Biochemist: The site on this IrrE N-terminal-like domain-containing protein from Microbacterium mixes aromatic and aliphatic side chains with acidic and basic ones. How does a small helical binder cover the greasy surface while accommodating the charges?

The target sequence is MKELLALAARLEVSVHVAHLPEPFRGFYDHGRRRVVYDFSLTPIERACVLAHELGHAFYGHQGRDDPDAEAAADAFAAAVLVDPVLFAELESIGLDDEAIADELGVSIKLLRVFADNHLARVRGVTYTRPRLGRGHYQHAVRWAS

The starting minibinder, 63 residues long, is MNVSSEEFAGMTFEERVKAAGQVPAEVGRRLMKDVGPSMTEEERKAVYQAMNRKFMADLAADQ

The two are predicted to dock like this:
């Protein structure tokens, strides 16, 4: 939580707690650059919601229903909350996704988002591979270089 | 790196992802606002991920 508040400050975003009507757990108000989260959230839920809303702040989303924006905010939250070194260590000793999520104090949803993105990076999958009329690939691009 | 929205709109998928990983966050936000709606879902995801990767790298370097 302390680290997420420091991230909010770095993004110049204020963080507030309020009693929100269901189904709302939190939101980002771009006009005021404010995140509000529901006071009844557990510590893990609060971290996940706050990180997600800070993703909207980072990308400058203005609160429209946009599945791509929601997925981007989830990817941002996963990157902030999951230490890739610790994830790799826990995976190497044989923990499954639920056990890893418990150990890291993150939701299973966000852990799986991290794993999908991390796995694509490790296997050299690139988002820059559209073909210009050729019909087959000539290159594999490794992540991390 | 300074990239205008017109320049970004003229880039290929690969070029956009590379540029998004190099521009300041404020520039990336503007490019996605102006050009993002014309992209495919796959391209928007890749560009967002490039921006995220750069931010995380900058954050780690600034510790």
């Amino acid at each position: 939580m302390k680290e997420l508040l420091a991230l909010a400050a770095r993004l110049e975003v204020s963080v507030h707690v309020a009693h929100l009507p269901e189904p709302f757990r939190g939101f980002y108000d771009h006009g005021r650059r404010r995140v509000v989260y529901d006071f009844s959230l557990t510590p893990i839920e609060r971290a996940c919601v706050l990180a997600h809303e800070l993703g909207h702040a980072f990308y400058g989303h203005q609160g429209r229903d946009d599945p791509d924006a929601e997925a981007a905010a989830d990817a941002f939250a996963a990157a902030v909350l999951v230490d890739p070194v610790l994830f790799a260590e826990l995976e190497s000793i044989g923990l499954d996704d639920e056990a890893i999520a418990d150990e890291l104090g993150v939701s299973i949803k966000l852990l799986r988002v991290f794993a999908d993105n991390h796995l694509a990076r490790v296997r050299g999958v690139t988002y820059t591979r559209p073909r210009l009329g050729r019909g087959h690939y000539q290159h594999a691009v490794r992540w991390a270089s | 790196m300074n990239v205008s929205s017109e320049e970004f709109a003229g880039m290929t998928f690969e070029e956009r992802v590379k540029a998004a990983g190099q521009v300041p966050a404020e520039v990336g936000r503007r490019l996605m606002k102006d050009v993002g709606p014309s992209m495919t879902e796959e391209e928007r995801k890749a560009v967002y991920q490039a921006m995220n990767r750069k931010f995380m790298a900058d954050l780690a370097a600034d510790q």

Structural biologist: We can compare candidates with the baseline, the best design so far, on which each is built. All structures are modeled, and the effects on binding are estimates that no experiment has checked.

Biochemist: Take E41D with Y48F. Binder E41 sits near the target's like-charged D68, while Y48 contacts target Y59 and A72 and hydrogen-bonds to H61.

Structural biologist: The pair is predicted to destabilize the complex greatly, and no reliable pose emerges. Aspartate keeps the negative charge, and phenylalanine gives up the hydroxyl without offering anything in return. Either mutation could be responsible.

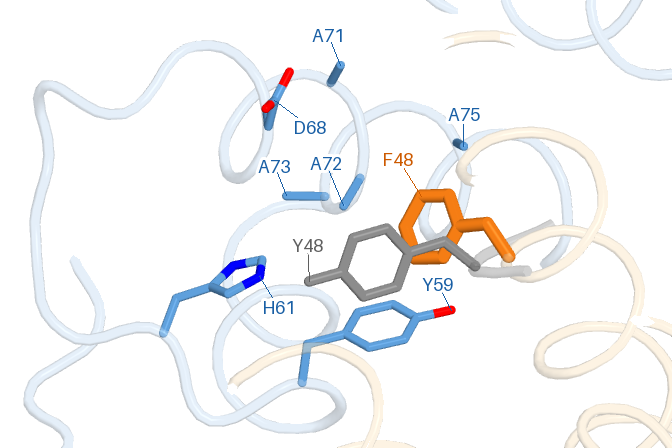
Binder Y48F near target Y59, H61 and A72, with the old side chain gray, the new one orange and target residues blue. Here and below, any dashes link polar atoms that lie close in one sampled model; a bond that most other predictions lack is treated as absent in the text.

Biochemist: What if Y48F comes with E14R instead? Binder E14 has no lasting contact with the target.

Structural biologist: Again a large predicted loss, with no dependable placement. Suspicion falls on the shared Y48F, perhaps through a weaker hold on target H61, although neither candidate isolates it.

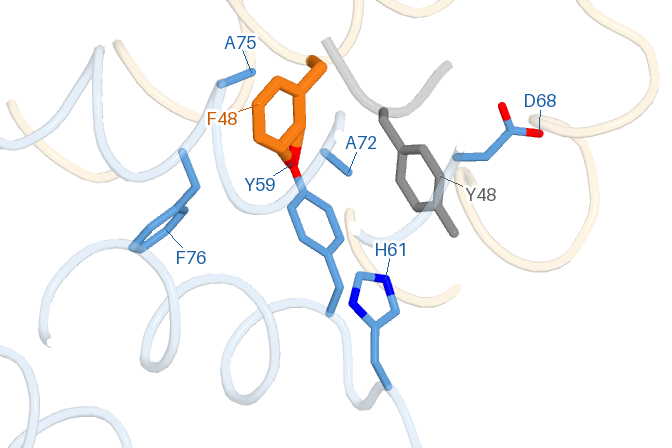
Binder Y48F with target Y59, H61, A72 and F76.

Biochemist: How about F13L with E41R? Binder F13 makes no steady target contact, and E41 is the acid beside target D68.

Structural biologist: That is predicted to be deleterious, and the binding geometry is uncertain. Arginine ought to suit a neighboring acid, so F13L may be disturbing the binder's own packing, but that is an inference.

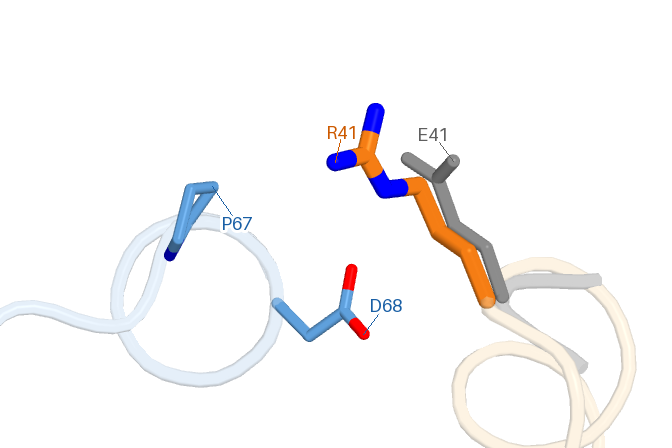
Binder E41R near target P67 and D68, with the variant laid onto the baseline's pose.

Biochemist: Now pair E41R with N52L. Binder N52 hydrogen-bonds to the backbone of target A75 and rests against F76.

Structural biologist: This is predicted to boost binding greatly, and both mutations enter the baseline. R41 forms a salt bridge with target D68, and L52 nestles against target A75, F76 and A79. Target F58 also gains a contact with binder M51 and loses one with A25. Turning repulsion into attraction and placing leucine on a nonpolar patch probably both help, though their shares are unknown.

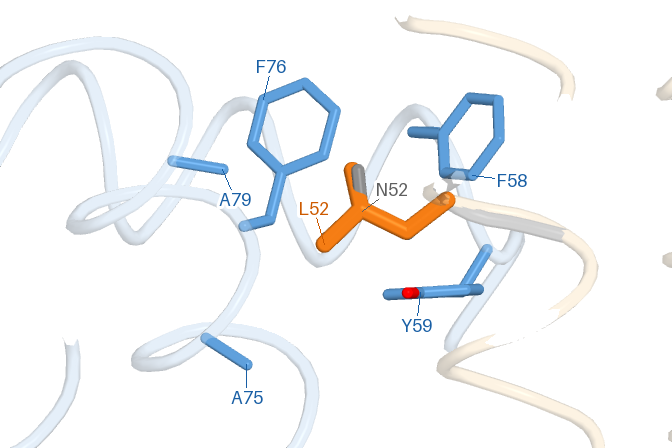
Binder N52L among target A75, F76 and A79, with the old binder laid onto the new pose.

Biochemist: What do Y48L and A60G do? Binder Y48 touches target Y59, H61 and A72, whereas A60 has no regular partner there.

Structural biologist: They are predicted to diminish binding. L48 keeps the packing and backbone hydrogen bond with target Y59 but no longer reaches H61 or A72. Leucine probably covers too little surface, and glycine may also loosen the binder's helix.

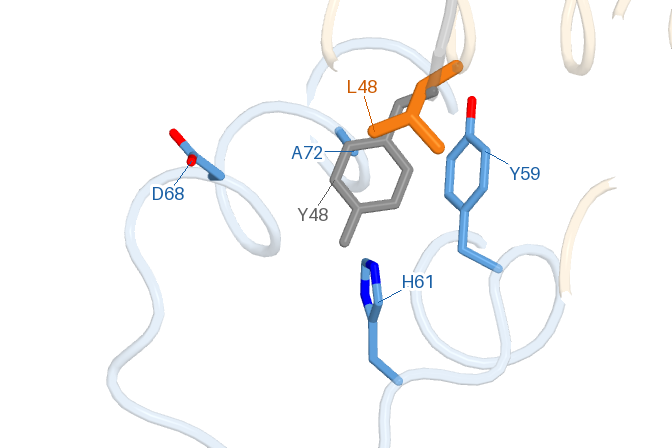
Binder Y48L beside target Y59, H61, D68 and A72.

Biochemist: And L59Q alone? Binder L59 lies against target R10.

Structural biologist: The predicted loss is large, and the binder has no convincing pose. Arginine carries a hydrocarbon stretch beneath its charged tip, and leucine may cover that better than a polar amide does.

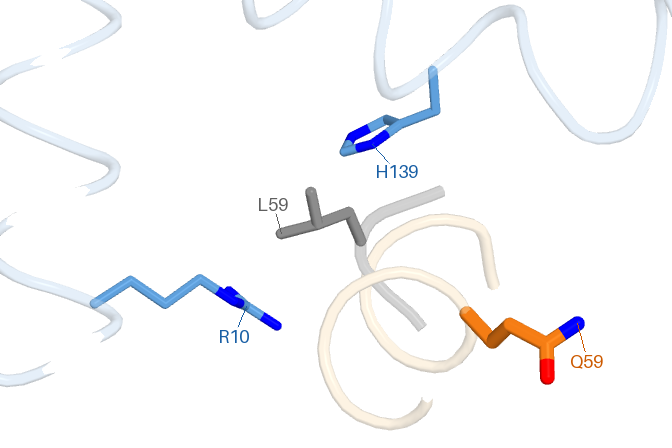
Binder L59Q near target R10 and H139, with the variant superimposed on the baseline's pose.

Biochemist: Consider R29T with M51E. Binder R29 hydrogen-bonds to the backbone of target F58, and both R29 and M51 contact target F58 and Y59.

Structural biologist: Together they are predicted to be strongly deleterious, leaving no trustworthy structure to inspect. Threonine may be too short to cover the aromatic pair, and burying glutamate against it would probably be costly.

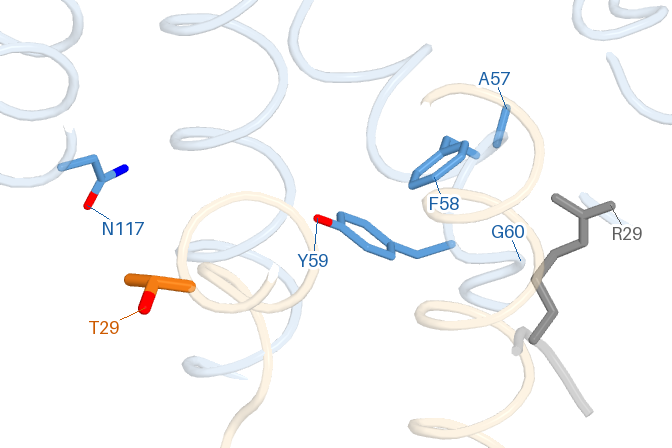
Binder R29T near target F58, Y59 and G60, with the variant placed on the baseline's pose.

Biochemist: What about P37D? That proline, in the binder's third helix, has no consistent target contact.

Structural biologist: It is predicted to stabilize the complex and joins the baseline. D37 makes no steady contact either, so the interface doesn't explain the gain. An effect on the binder's own backbone is possible.

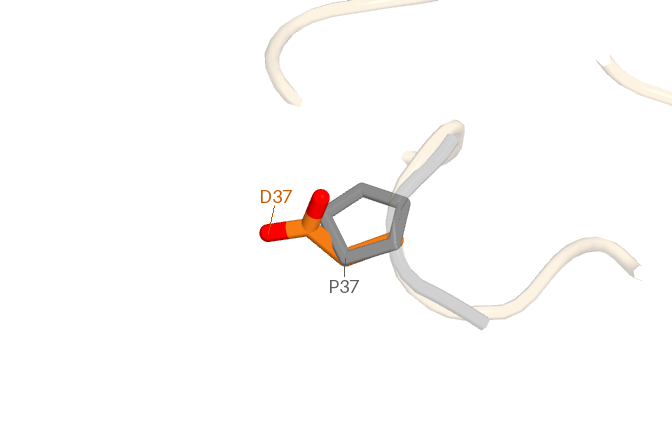
Binder P37D, with no target residue close enough to draw.

Biochemist: Suppose we combine R41N and L59D. Binder R41 pairs with target D68, and L59 leans on target R10.

Structural biologist: Binding is predicted to diminish sharply. N41 still touches D68 but loses the salt bridge, while D59 forms one with R10 and contacts target L132. Apparently the new ion pair cannot repay the loss of the old one together with leucine's nonpolar surface.

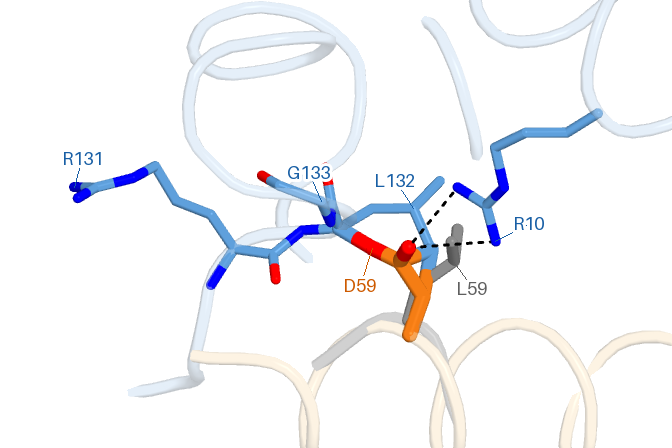
Binder L59D near target R10 and L132, with the old binder laid onto the new pose.

Biochemist: And E14K with Q22R? Both sit in the binder's second helix, without persistent target contacts.

Structural biologist: They are predicted to be neutral, so the baseline stands. Neither new side chain engages the target, which probably explains why the added positive charge matters little.

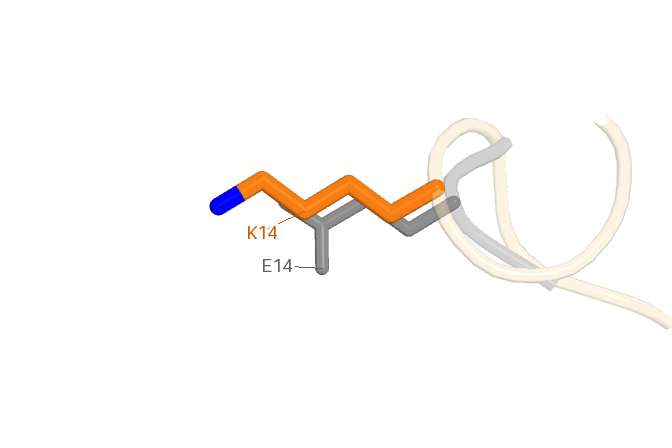
Binder E14K, with no target residue within drawing distance.

Biochemist: Binder Q49 only grazes target N117 in this baseline. What does Q49S do?

Structural biologist: Predicted binding is essentially unchanged, and the mutation is not kept. Serine has no steady target contact, suggesting that the glancing interaction contributes little.

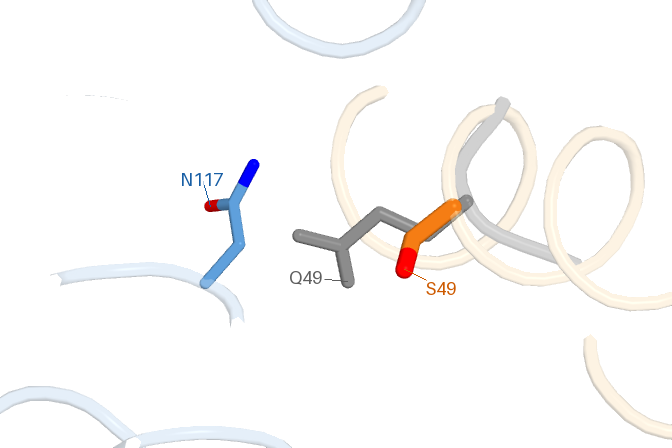
Binder Q49S beside target N117.

Biochemist: Next is R29M with L52M. Binder R29 lies along target F58, Y59 and G60, while L52 meets target A75, F76 and A79.

Structural biologist: This candidate is predicted to destabilize the complex severely, and its pose is unresolved. Methionine cannot donate arginine's side-chain hydrogen bond, and it may fit the nonpolar patch less snugly than branched leucine. The effects cannot be separated.

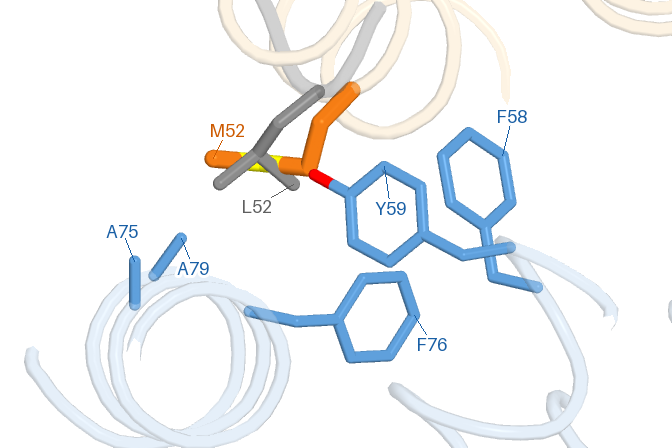
Binder L52M among target F58, A75, F76 and A79.

Biochemist: How do R41D and L59F fare, replacing the binder's partners for target D68 and R10?

Structural biologist: They bring a large predicted loss. F59 contacts target A6, L7 and R10, but D41 puts a negative charge beside D68. Binder Y48 also loses its hydrogen bond to target H61, and binder R29 and L52 lose target G60 and A75, respectively. Repulsion is a plausible cause, though the bulky ring may also shift the helix.

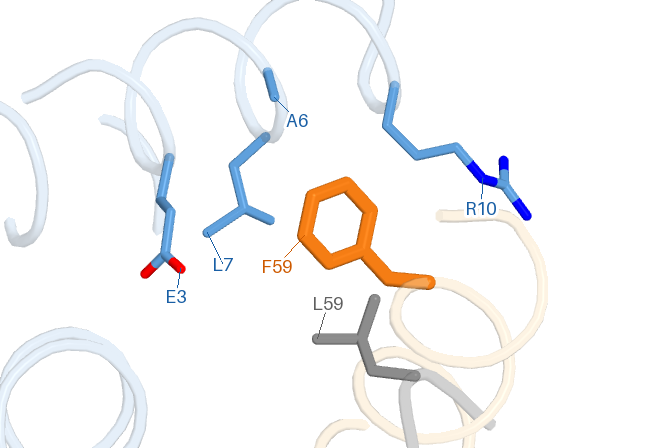
Binder L59F beside target E3, A6, L7 and R10.

Biochemist: What about M51V with L52F? Binder M51 covers target F58 and Y59, and L52 occupies the patch around target F76.

Structural biologist: The combination is predicted to be highly deleterious, with no credible bound arrangement. Hydrophobicity alone seems insufficient: valine shortens the reach and suits helices less well, while phenylalanine may crowd the patch.

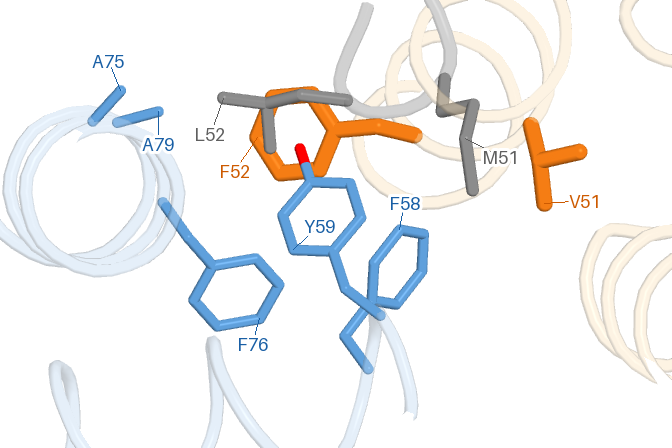
Binder L52F and M51V with target F58, Y59, A75, F76 and A79.

Biochemist: Take R29W with D58Q. Binder R29 follows the target from F58 to G60, and binder D58 just brushes target R10.

Structural biologist: That is predicted to diminish binding. W29 retains the hydrogen bond to the target's F58 backbone and touches its H30, R33, Y59 and G60, but no longer packs against F58. Binder Q58 remains marginal. The rigid ring may follow this surface less well than arginine, although D58Q could contribute.

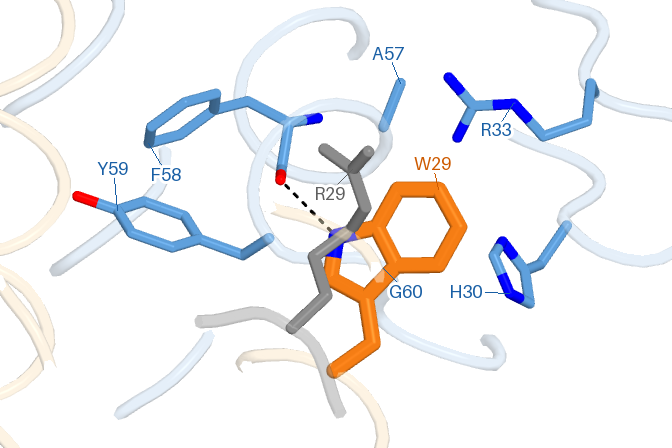
Binder R29W near target H30, R33, F58, Y59 and G60.

Biochemist: And K33R with Y48W? Binder K33 scarcely reaches target Q62. Binder Y48 contacts target Y59, H61 and A72, with hydrogen bonds to the first two.

Structural biologist: The pair is predicted to be beneficial, and both join the baseline. W48 lacks those hydrogen bonds but spreads across target Y59, H61, D68, A69 and A72. Binder A25 regains target F58, and binder K45 meets D68 as R44 loses its salt bridge there. Binder R29 also ends up near the target's like-charged R33. The binder's own R33 has no steady contact, so broader coverage by tryptophan is the likelier explanation, though it isn't isolated.

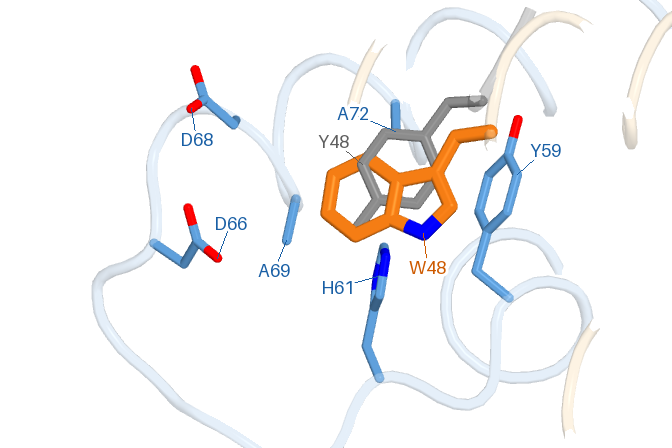
Binder Y48W against target Y59, H61, D68, A69 and A72.

Biochemist: What happens with A25T and R29T? Both binder residues touch target F58, and R29 extends over Y59 and G60.

Structural biologist: A large loss is predicted. T25 still contacts F58 and T29 hydrogen-bonds to its backbone, but arginine's packing disappears. New contacts from binder R33 to target H30 and Q62 apparently don't compensate. Length at position 29 seems to matter beyond the hydrogen bond, though A25T may share the blame.

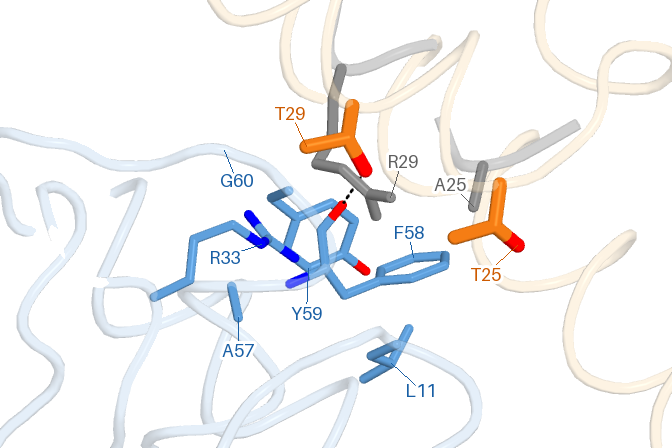
Binder R29T and A25T near target L11, F58, Y59 and G60.

Biochemist: How about M51L with R53D? Binder M51 rests on target F58, and R53 lies against the target's R121 despite their like charges.

Structural biologist: They are predicted to destabilize the complex greatly. D53 gains a salt bridge with R121, but L51 hardly reaches F58. Binder W48 and L52 pick up that ring, while W48 loses target H61, binder R29 loses target G60, and binder K45 loses target D68. Losing methionine's reach may rearrange the interface at a cost the ion pair cannot cover, but neither mutation is seen alone.

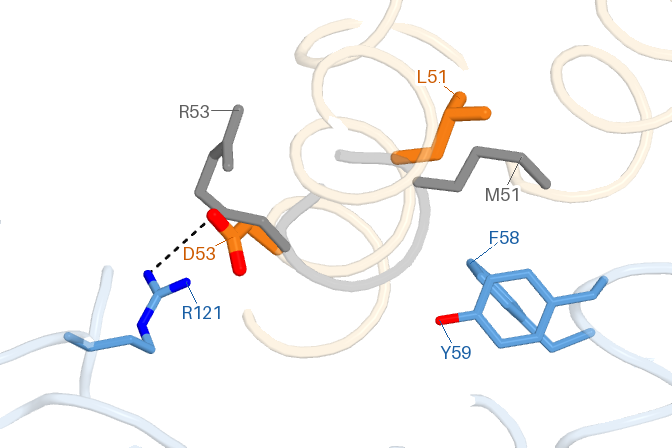
Binder R53D and M51L with target F58, Y59 and R121.

Biochemist: Which design comes out best overall?

Structural biologist: The one carrying K33R, P37D, E41R, Y48W and N52L, with a large predicted gain over the start and a confidently modeled interface.

Its sequence is MNVSSEEFAGMTFEERVKAAGQVPAEVGRRLMRDVGDSMTREERKAVWQAMLRKFMADLAADQ

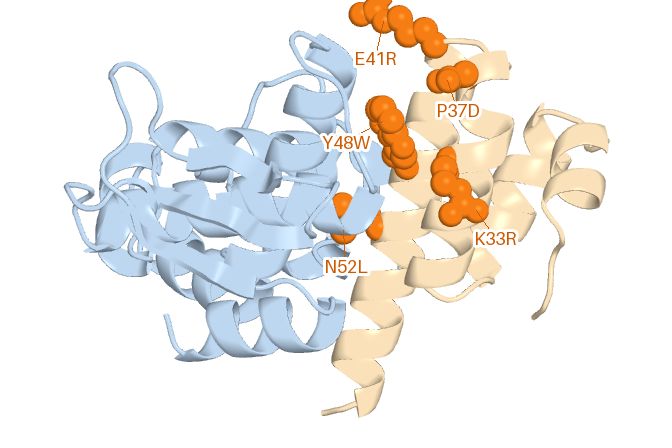
The final complex, with the target pale blue, the binder pale orange and side chains that differ from the start as orange spheres.

Biochemist: So what does this target want from a binder?

Structural biologist: The predictions favor a closely fitted nonpolar face on the binder's fourth helix. That means a broad tryptophan at 48 across target Y59, H61 and A72, methionine at 51 reaching target F58, and leucine at 52 on target A75, F76 and A79. Leucine at 59 covers target L7 and R10. Binder F55 and M56 extend this face, though no candidate varies them.

Around it, they favor a positive residue at 41 facing target D68, and a long arginine at 29 that combines packing with a hydrogen bond to the target backbone. Binder D62 pairs with target R10, and aspartate is preferred to proline at 37 for reasons the contacts leave open.

They disfavor an acid at 41, polar replacements at 59, smaller side chains at 48, and the substitutions tried for R29, M51 and L52, although most of that evidence comes from paired mutations. In these models, a new salt bridge does not rescue a candidate that gives up existing packing or charge pairing.